# A nanobody against bacterial thioredoxin

The starting design is a 125-residue nanobody that meets bacterial thioredoxin mainly through CDR2, with support from CDR1 and CDR3.

Target: MANIIEANAATFDDLLTNDLPVVIDFWAPWCGPCRMLSPVVDEIAGELEGKIVVAKCNVDENQDLAMKYGVMSIPTIVMLKGGSEVMRSVGAVPKPKLKGDIEANL

Starting design: DVQLVESGGGLVQPGGSLRLSCAASGFTFSSYVMGWFRQAPGKEREFIGAIGPRLGIAYYAVSEKGRFTISRDNSKNTLYLQMNSLRPEDTAVYYCAALDKESGRDLIEDNIDYWGQGTLVTVSS

Predicted starting complex, target first:
Amino acid sequence: MANIIEANAATFDDLLTNDLPVVIDFWAPWCGPCRMLSPVVDEIAGELEGKIVVAKCNVDENQDLAMKYGVMSIPTIVMLKGGSEVMRSVGAVPKPKLKGDIEANL
Amino acid sequence: DVQLVESGGGLVQPGGSLRLSCAASGFTFSSYVMGWFRQAPGKEREFIGAIGPRLGIAYYAVSEKGRFTISRDNSKNTLYLQMNSLRPEDTAVYYCAALDKESGRDLIEDNIDYWGQGTLVTVSS
Repeated sequence: MANIIEANAATFDDLLTNDLPVVIDFWAPWCGPCRMLSPVVDEIAGELEGKIVVAKCNVDENQDLAMKYGVMSIPTIVMLKGGSEVMRSVGAVPKPKLKGDIEANL
Repeated sequence: DVQLVESGGGLVQPGGSLRLSCAASGFTFSSYVMGWFRQAPGKEREFIGAIGPRLGIAYYAVSEKGRFTISRDNSKNTLYLQMNSLRPEDTAVYYCAALDKESGRDLIEDNIDYWGQGTLVTVSS
């Protein structure tokens, strides 16, 4: 039931101004670890529904966004509150670690 | 006519460094995800890392533990692998690999569109 937003130029201003924390998953199709992390992000989105907004950003299609947040490797999770970065997680990490890092910054 | 030609291999002492190059021709380099693989004697070919088509965004196999850096120069159609703190177990034939970004597939051995012929790296006292 969780609504995953596609983060791109058309949607990004709404993400930056969101009242809830925003969790952005930076990924690419050619990245195996990104594909393994994606369902973990989906599960967390469902479990924290109403507490966070989750978006996914394909770095190949959104180079400017990847550059803006200094994404140098993937997968990278960036968490924003009021448009400001409060946390990031680099690499395919276990669900308990990722969810715990997100919950610590709610 | 697609070609991937690795160079820069050779004999190096433990603890040394080496930079490999992979010159690409016959396709639009900036449209391809590039990767490095290696095959040690008697072992299966193993993944080292991959780099995206334009931004230099990469990921690496955990086993190299930060000793290797992949880069590319799209103006020169060249992929690079910088290897530091070399060890005897890094002895292998090193291959560059190309995958069309439009394929939508991950960069694993079975999905590779083009392979280089390889360059030998020997790490020995």

Numbering is sequential along each chain and follows no antibody scheme. The binder's Val33, Ala50, Tyr59 and Asp106 gather around target Trp30. Binder residues 53 to 58 run past the target's Asp60 and Gln63 to its Met72–Ile74 loop, while the CDR3 backbone hydrogen-bonds to target Trp30 and Arg35.

All structures and binding outcomes here are computed, and none has been measured. Each design changes the best binder so far, called the reference.

## CDR2 and the surroundings of target Trp30

The first design combines I57M and Y59M. Ile57 rests against target Val59, Ser73 and Ile74, while Tyr59 covers target Trp30, Cys31 and Pro33 and hydrogen-bonds to the Gly32 backbone. The pair yields a looser predicted binder. No reliable pose emerges, but flexible methionines may fit less snugly than a branched chain and a ring.

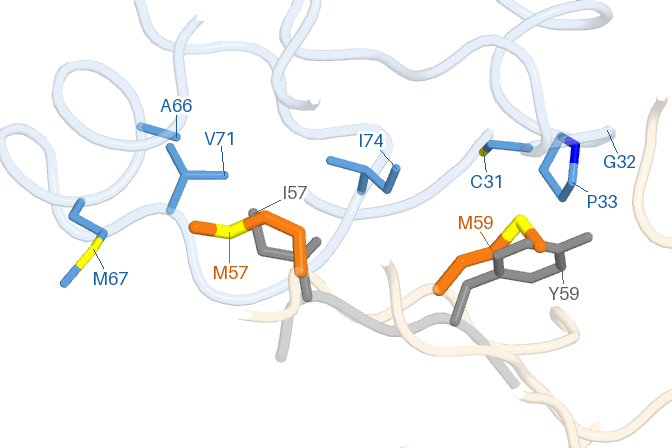
I57M and Y59M near target Pro33 and Ile74, with old side chains gray, new ones orange and target residues blue. These views use one predicted model apiece and draw its polar contacts as dashes; the discussion ignores those that don't recur across predictions.

I57T alone puts a smaller, polar residue against target Val59, Ser73 and Ile74. This design is expected to bind worse. Its placement is uncertain, though the result suggests that isoleucine's nonpolar surface matters.

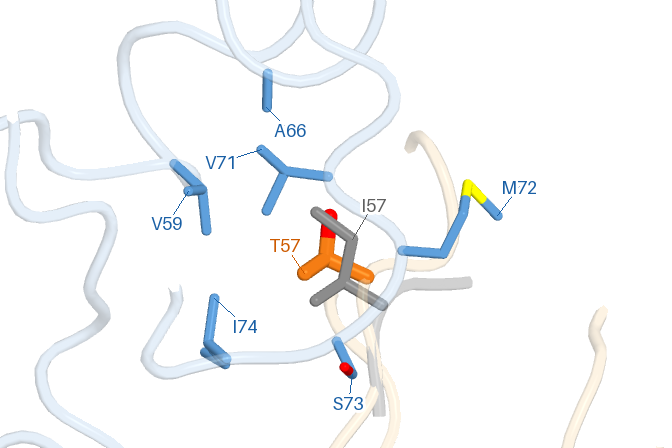
I57T beside target Val59, Ser73 and Ile74.

A50Y and R54H replace an alanine touching target Trp30 and an arginine lying against target Gln63. In prediction, the pair underperforms the reference. The binder cannot be placed confidently, so crowding of Trp30 by tyrosine is only a possibility.

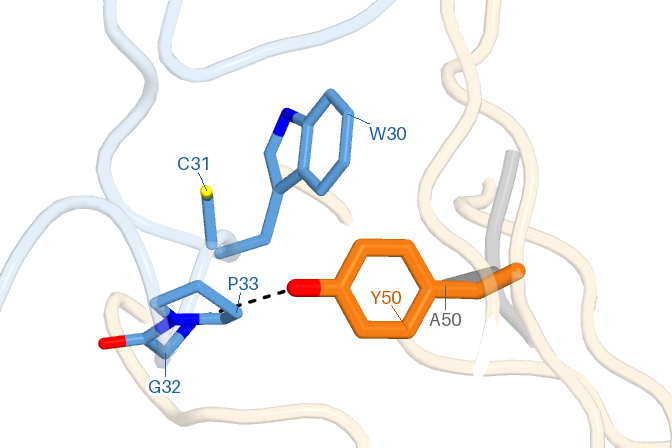
A50Y beside target Trp30 through Pro33.

V33Y enlarges another neighbor of target Trp30, while A58I changes a residue whose backbone bonds to that of target Met72. Together they sharply lower predicted affinity. There is no dependable structure, and either bulkier side chain could be responsible.

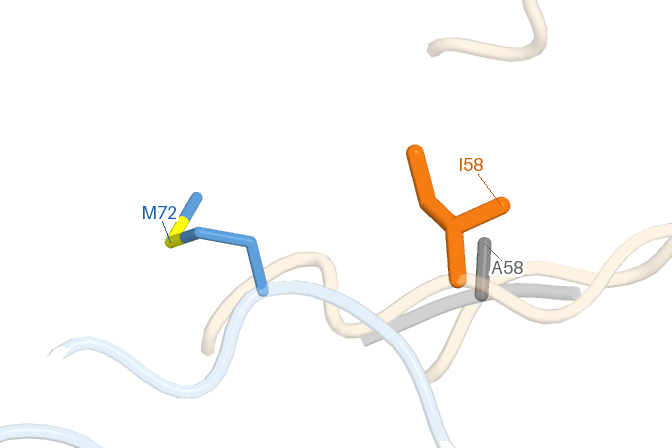
A58I beside target Met72.

## The target's Trp30–Arg35 segment and neighboring loops

Y59H shrinks the ring over target Trp30, Cys31 and Pro33, and D106E lengthens an acid touching Trp30. The combination is predicted to favor binding and becomes the reference. His59 keeps Cys31 and Pro33 but loses the Gly32 bond, while Glu106 lies against target Gly32 and Arg35. Bringing an acid to that arginine may help, although neither change is tested alone.

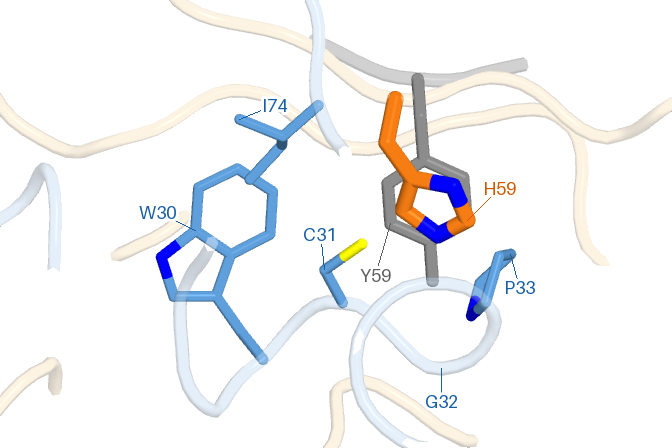
Y59H near target Trp30, Cys31 and Pro33.

I57W puts a large ring where isoleucine meets target Val59, Ser73 and Ile74, and G104D changes a glycine whose backbone bonds to target Arg35. Modelled binding is greatly impaired. Asp104 keeps its bond and touches target Pro29. Trp57 contacts target Val59, Gln63 and Ala66 and bonds to the Val71 backbone, but binder Ala58 loses its bond to target Met72. The ring may pry the backbones apart.

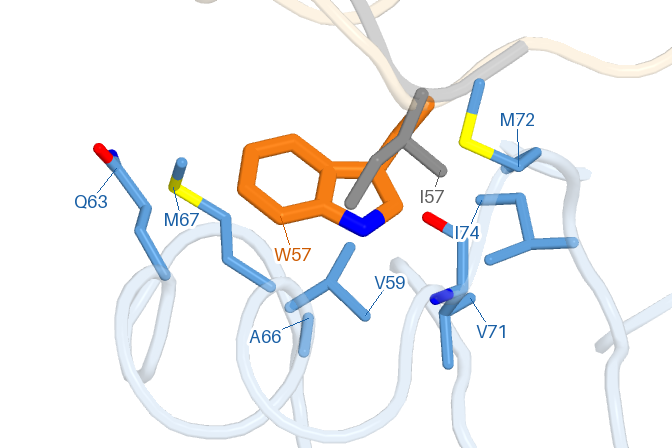
I57W among target Val59, Gln63, Ala66 and Val71.

G52S adds a side chain where glycine grazes target Trp30, and H59Y restores tyrosine over target Cys31 and Pro33. The predicted binder is about equivalent to the reference, which stays. Ser52 meets Trp30 and Tyr59 bonds to the target's Trp30 and Gly32 backbones, but binder Pro53 leaves target Asp60, perhaps offsetting those gains.

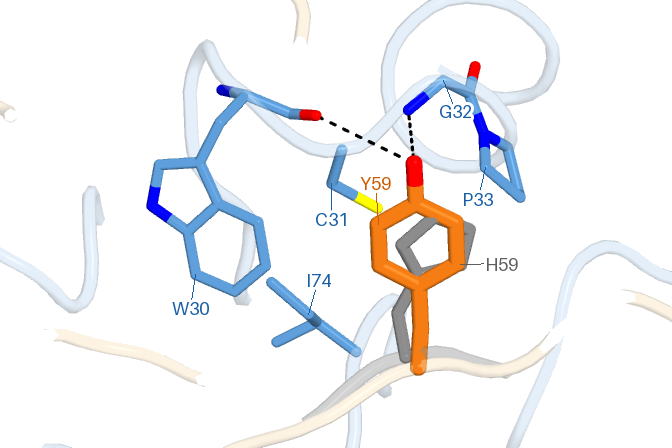
H59Y near target Trp30, Gly32 and Pro33.

I57T and H59I alter the residues facing target Val59, Ser73 and Ile74, and target Cys31 and Pro33, respectively. The design is expected to bind worse. Ile59 touches target Trp30, Cys31 and Ile74, while Thr57 meets only target Met72, and binder Ala58 loses the reference's backbone bond to Ile74. The earlier I57T result makes threonine the likely cause.

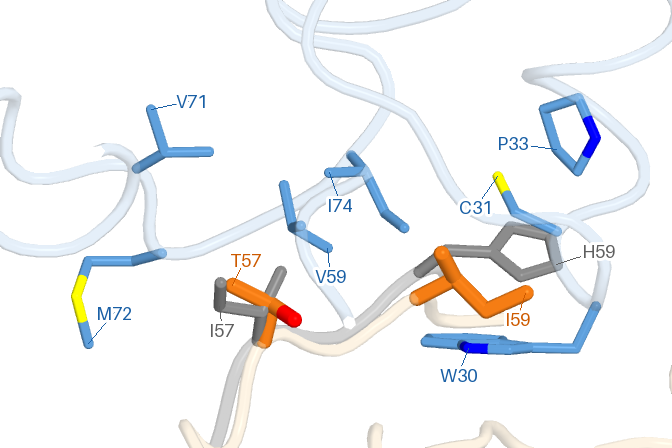
I57T and H59I near target Trp30, Met72 and Ile74.

H59L alone replaces the ring on target Cys31 and Pro33 with a branched hydrocarbon. It roughly matches the reference in prediction and is not kept. Leu59 holds both contacts and adds target Trp30, suggesting that nonpolar packing can stand in for histidine.

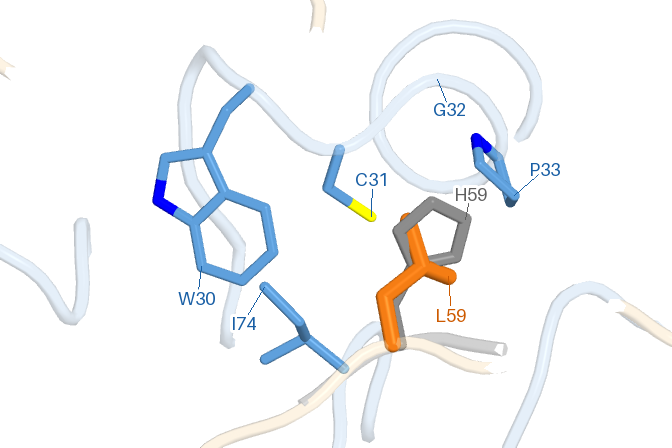
H59L against target Trp30, Cys31 and Pro33.

## The small binder residues facing target Trp30

A50V and G52L enlarge an alanine resting on target Trp30 and a glycine that just brushes it. Computed affinity falls steeply. No trustworthy pose results, but there may be too little room beside the tryptophan.

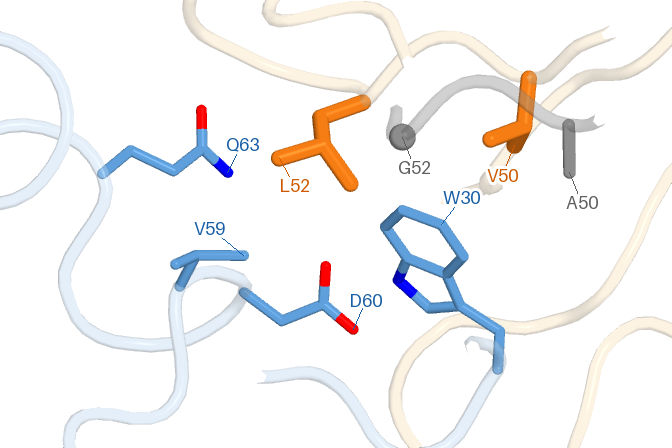
A50V and G52L near target Trp30 and Asp60.

V33K and A50F introduce a charge and a ring at positions that both touch target Trp30. They strongly disfavor predicted binding. The geometry is unresolved, leaving a buried charge and crowding as plausible causes.

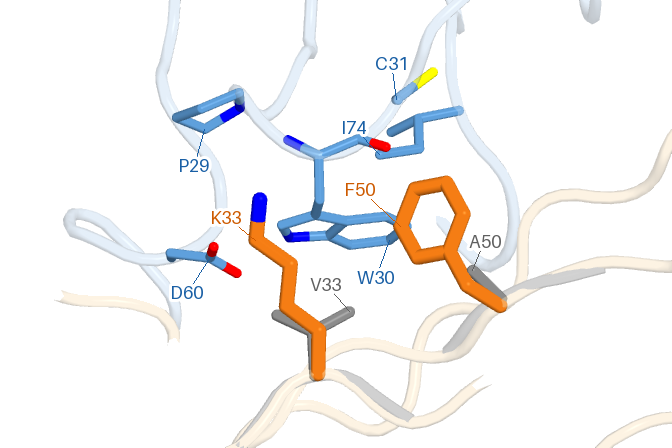
V33K and A50F laid onto the earlier design's pose, near target Pro29 and Trp30.

G52F and A58I change the glycine skimming target Trp30 and the alanine whose backbone pairs with target Met72 and Ile74. Predicted binding is severely impaired, with no reliable pose. Phenylalanine could crowd Trp30, but A58I has now appeared in two large losses and may contribute.

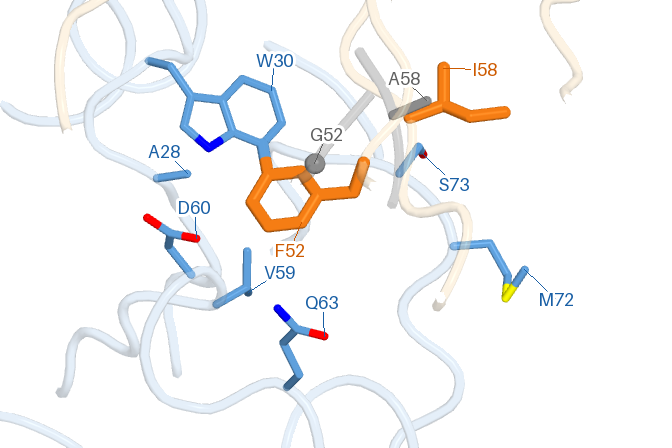
G52F and A58I near target Trp30 and Met72.

V33I slightly extends a side chain on target Trp30, and G56I adds bulk where glycine scarcely reaches target Met72. Predicted binding is about equivalent, so neither is kept. Ile33 stays on Trp30, but the binder shifts. Ile56 takes over target Val59, Ser73 and Ile74, Ile57 pairs with the target backbone, and binder Pro53 and Leu55 lose contacts. One isoleucine seems to assume its neighbor's job.

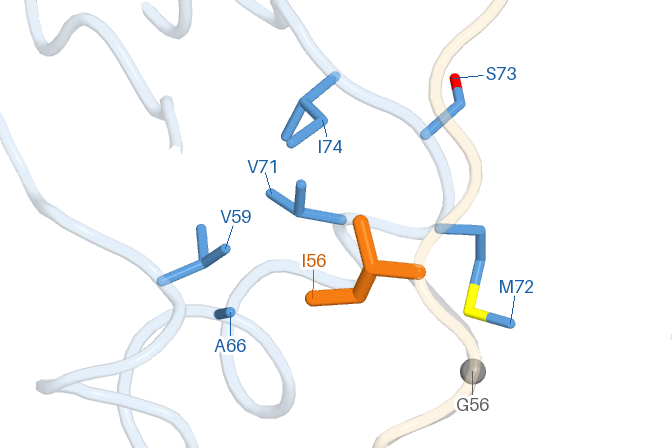
G56I beside target Val59, Ser73 and Ile74.

## The edge at target Asp60 and Gln63

R54K replaces an arginine that touches and hydrogen-bonds to target Gln63, and K101L replaces a lysine with no steady target contact. The design is expected to bind better and becomes the reference. Lys54 stays on Gln63 without the bond, Leu101 reaches target Asp60 as binder Pro53 leaves it, and Ile57 gains target Met72. Added packing may explain the gain, but neither change can be credited alone.

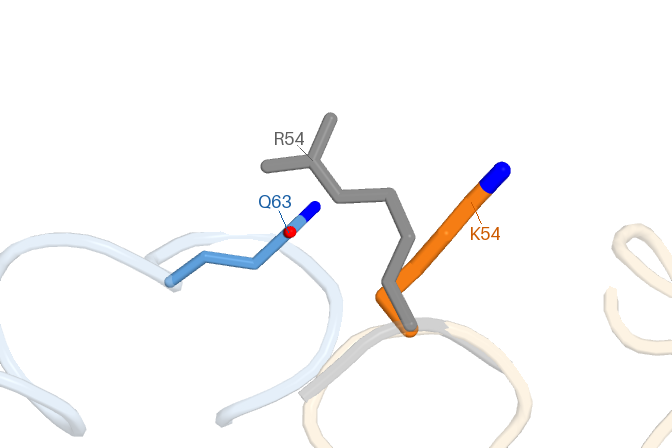
R54K beside target Gln63.

## Hydrogen bonds along the target's loops and Arg35

A58T adds a small polar side chain where the binder backbone pairs with target Met72 and Ile74. It outperforms the reference in prediction and is carried forward. Thr58 makes the same backbone bonds, so the contacts do not explain the gain. Threonine's preference for extended backbones might help, though isoleucine shares it.

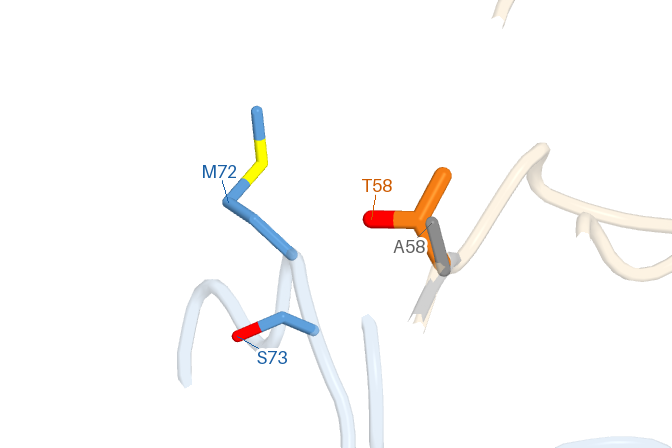
A58T beside target Met72 and Ser73.

G104L gives a side chain to the glycine bonded to target Arg35. Computed affinity stays near baseline, and glycine is retained. Leu104 preserves the bond and touches target Pro29, a contact that apparently adds little.

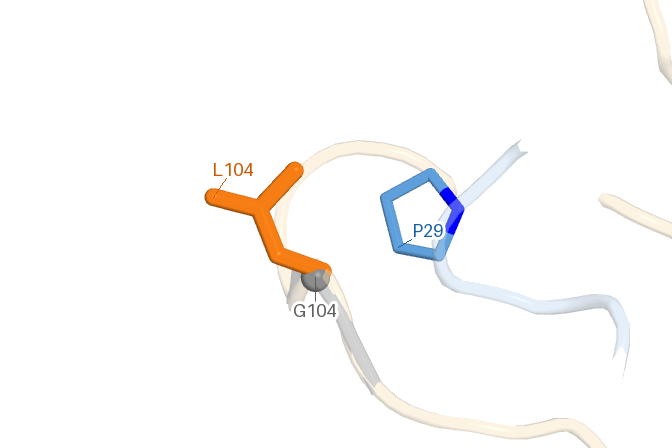
G104L beside target Pro29.

T58H changes the residue paired with target Met72 and Ile74, and H59Y replaces a histidine now touching target Trp30, Cys31, Pro33 and Ile74. Together they favor predicted binding and become the reference. His58 keeps the pairing and adds a bond to the Met72 backbone. Tyr59 keeps the packing and bonds to the target's Trp30 and Gly32 backbones. These bonds plausibly help, though tyrosine brought no net gain alongside G52S.

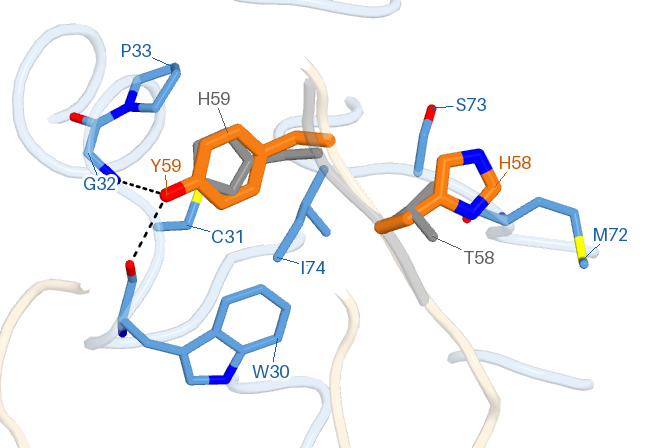
T58H and H59Y near target Trp30, Gly32 and Met72.

Y59M removes that tyrosine's ring and hydroxyl from the target's Trp30–Pro33 segment. Modelled binding is impaired, so tyrosine stays. Met59 touches the same residues without the hydrogen bonds, while binder His58 and Leu107 gain packing on target Ser73 and Trp30, respectively. The lost bonds and added flexibility probably outweigh those gains.

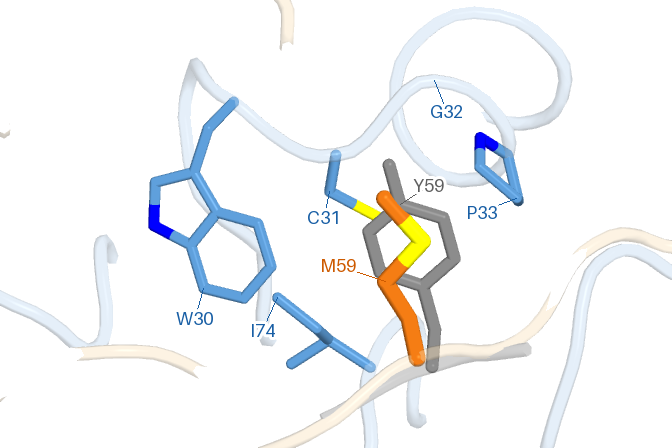
Y59M near target Trp30, Gly32, Pro33 and Ile74.

## The whole interface

The best design carries R54K, A58H, K101L and D106E. It is predicted to bind far better than the start, with a confidently modelled interface.

Final design: DVQLVESGGGLVQPGGSLRLSCAASGFTFSSYVMGWFRQAPGKEREFIGAIGPKLGIHYYAVSEKGRFTISRDNSKNTLYLQMNSLRPEDTAVYYCAALDLESGRELIEDNIDYWGQGTLVTVSS

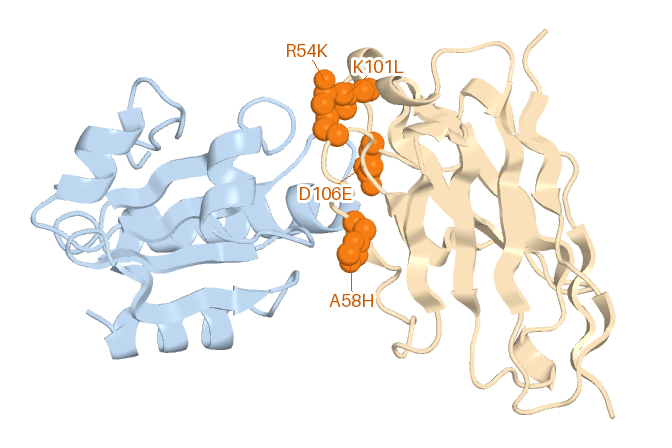
The final complex, with the target pale blue, the binder pale orange and side chains that differ from the start as orange spheres.

The predictions favor an interface built on binder positions 57 to 59. Isoleucine at 57 suits the patch around target Val59 and Ile74. Position 58 pairs with the target backbone, and the leading designs carry histidine or threonine there. Tyrosine at 59 combines packing with hydrogen bonds, although histidine and leucine serve in earlier backgrounds. At the edges, Lys54 with Leu101, and Glu106 near target Arg35, belong to favored combinations, while binder positions 104 and 107 bond through their backbones.

Around target Trp30, the predictions favor modest binder side chains: valine or isoleucine at 33, alanine at 50, and glycine or serine at 52. They disfavor threonine at 57 and methionine at 59 and, on the evidence of paired changes, bulk or charge beside Trp30, tryptophan at 57 and isoleucine at 58.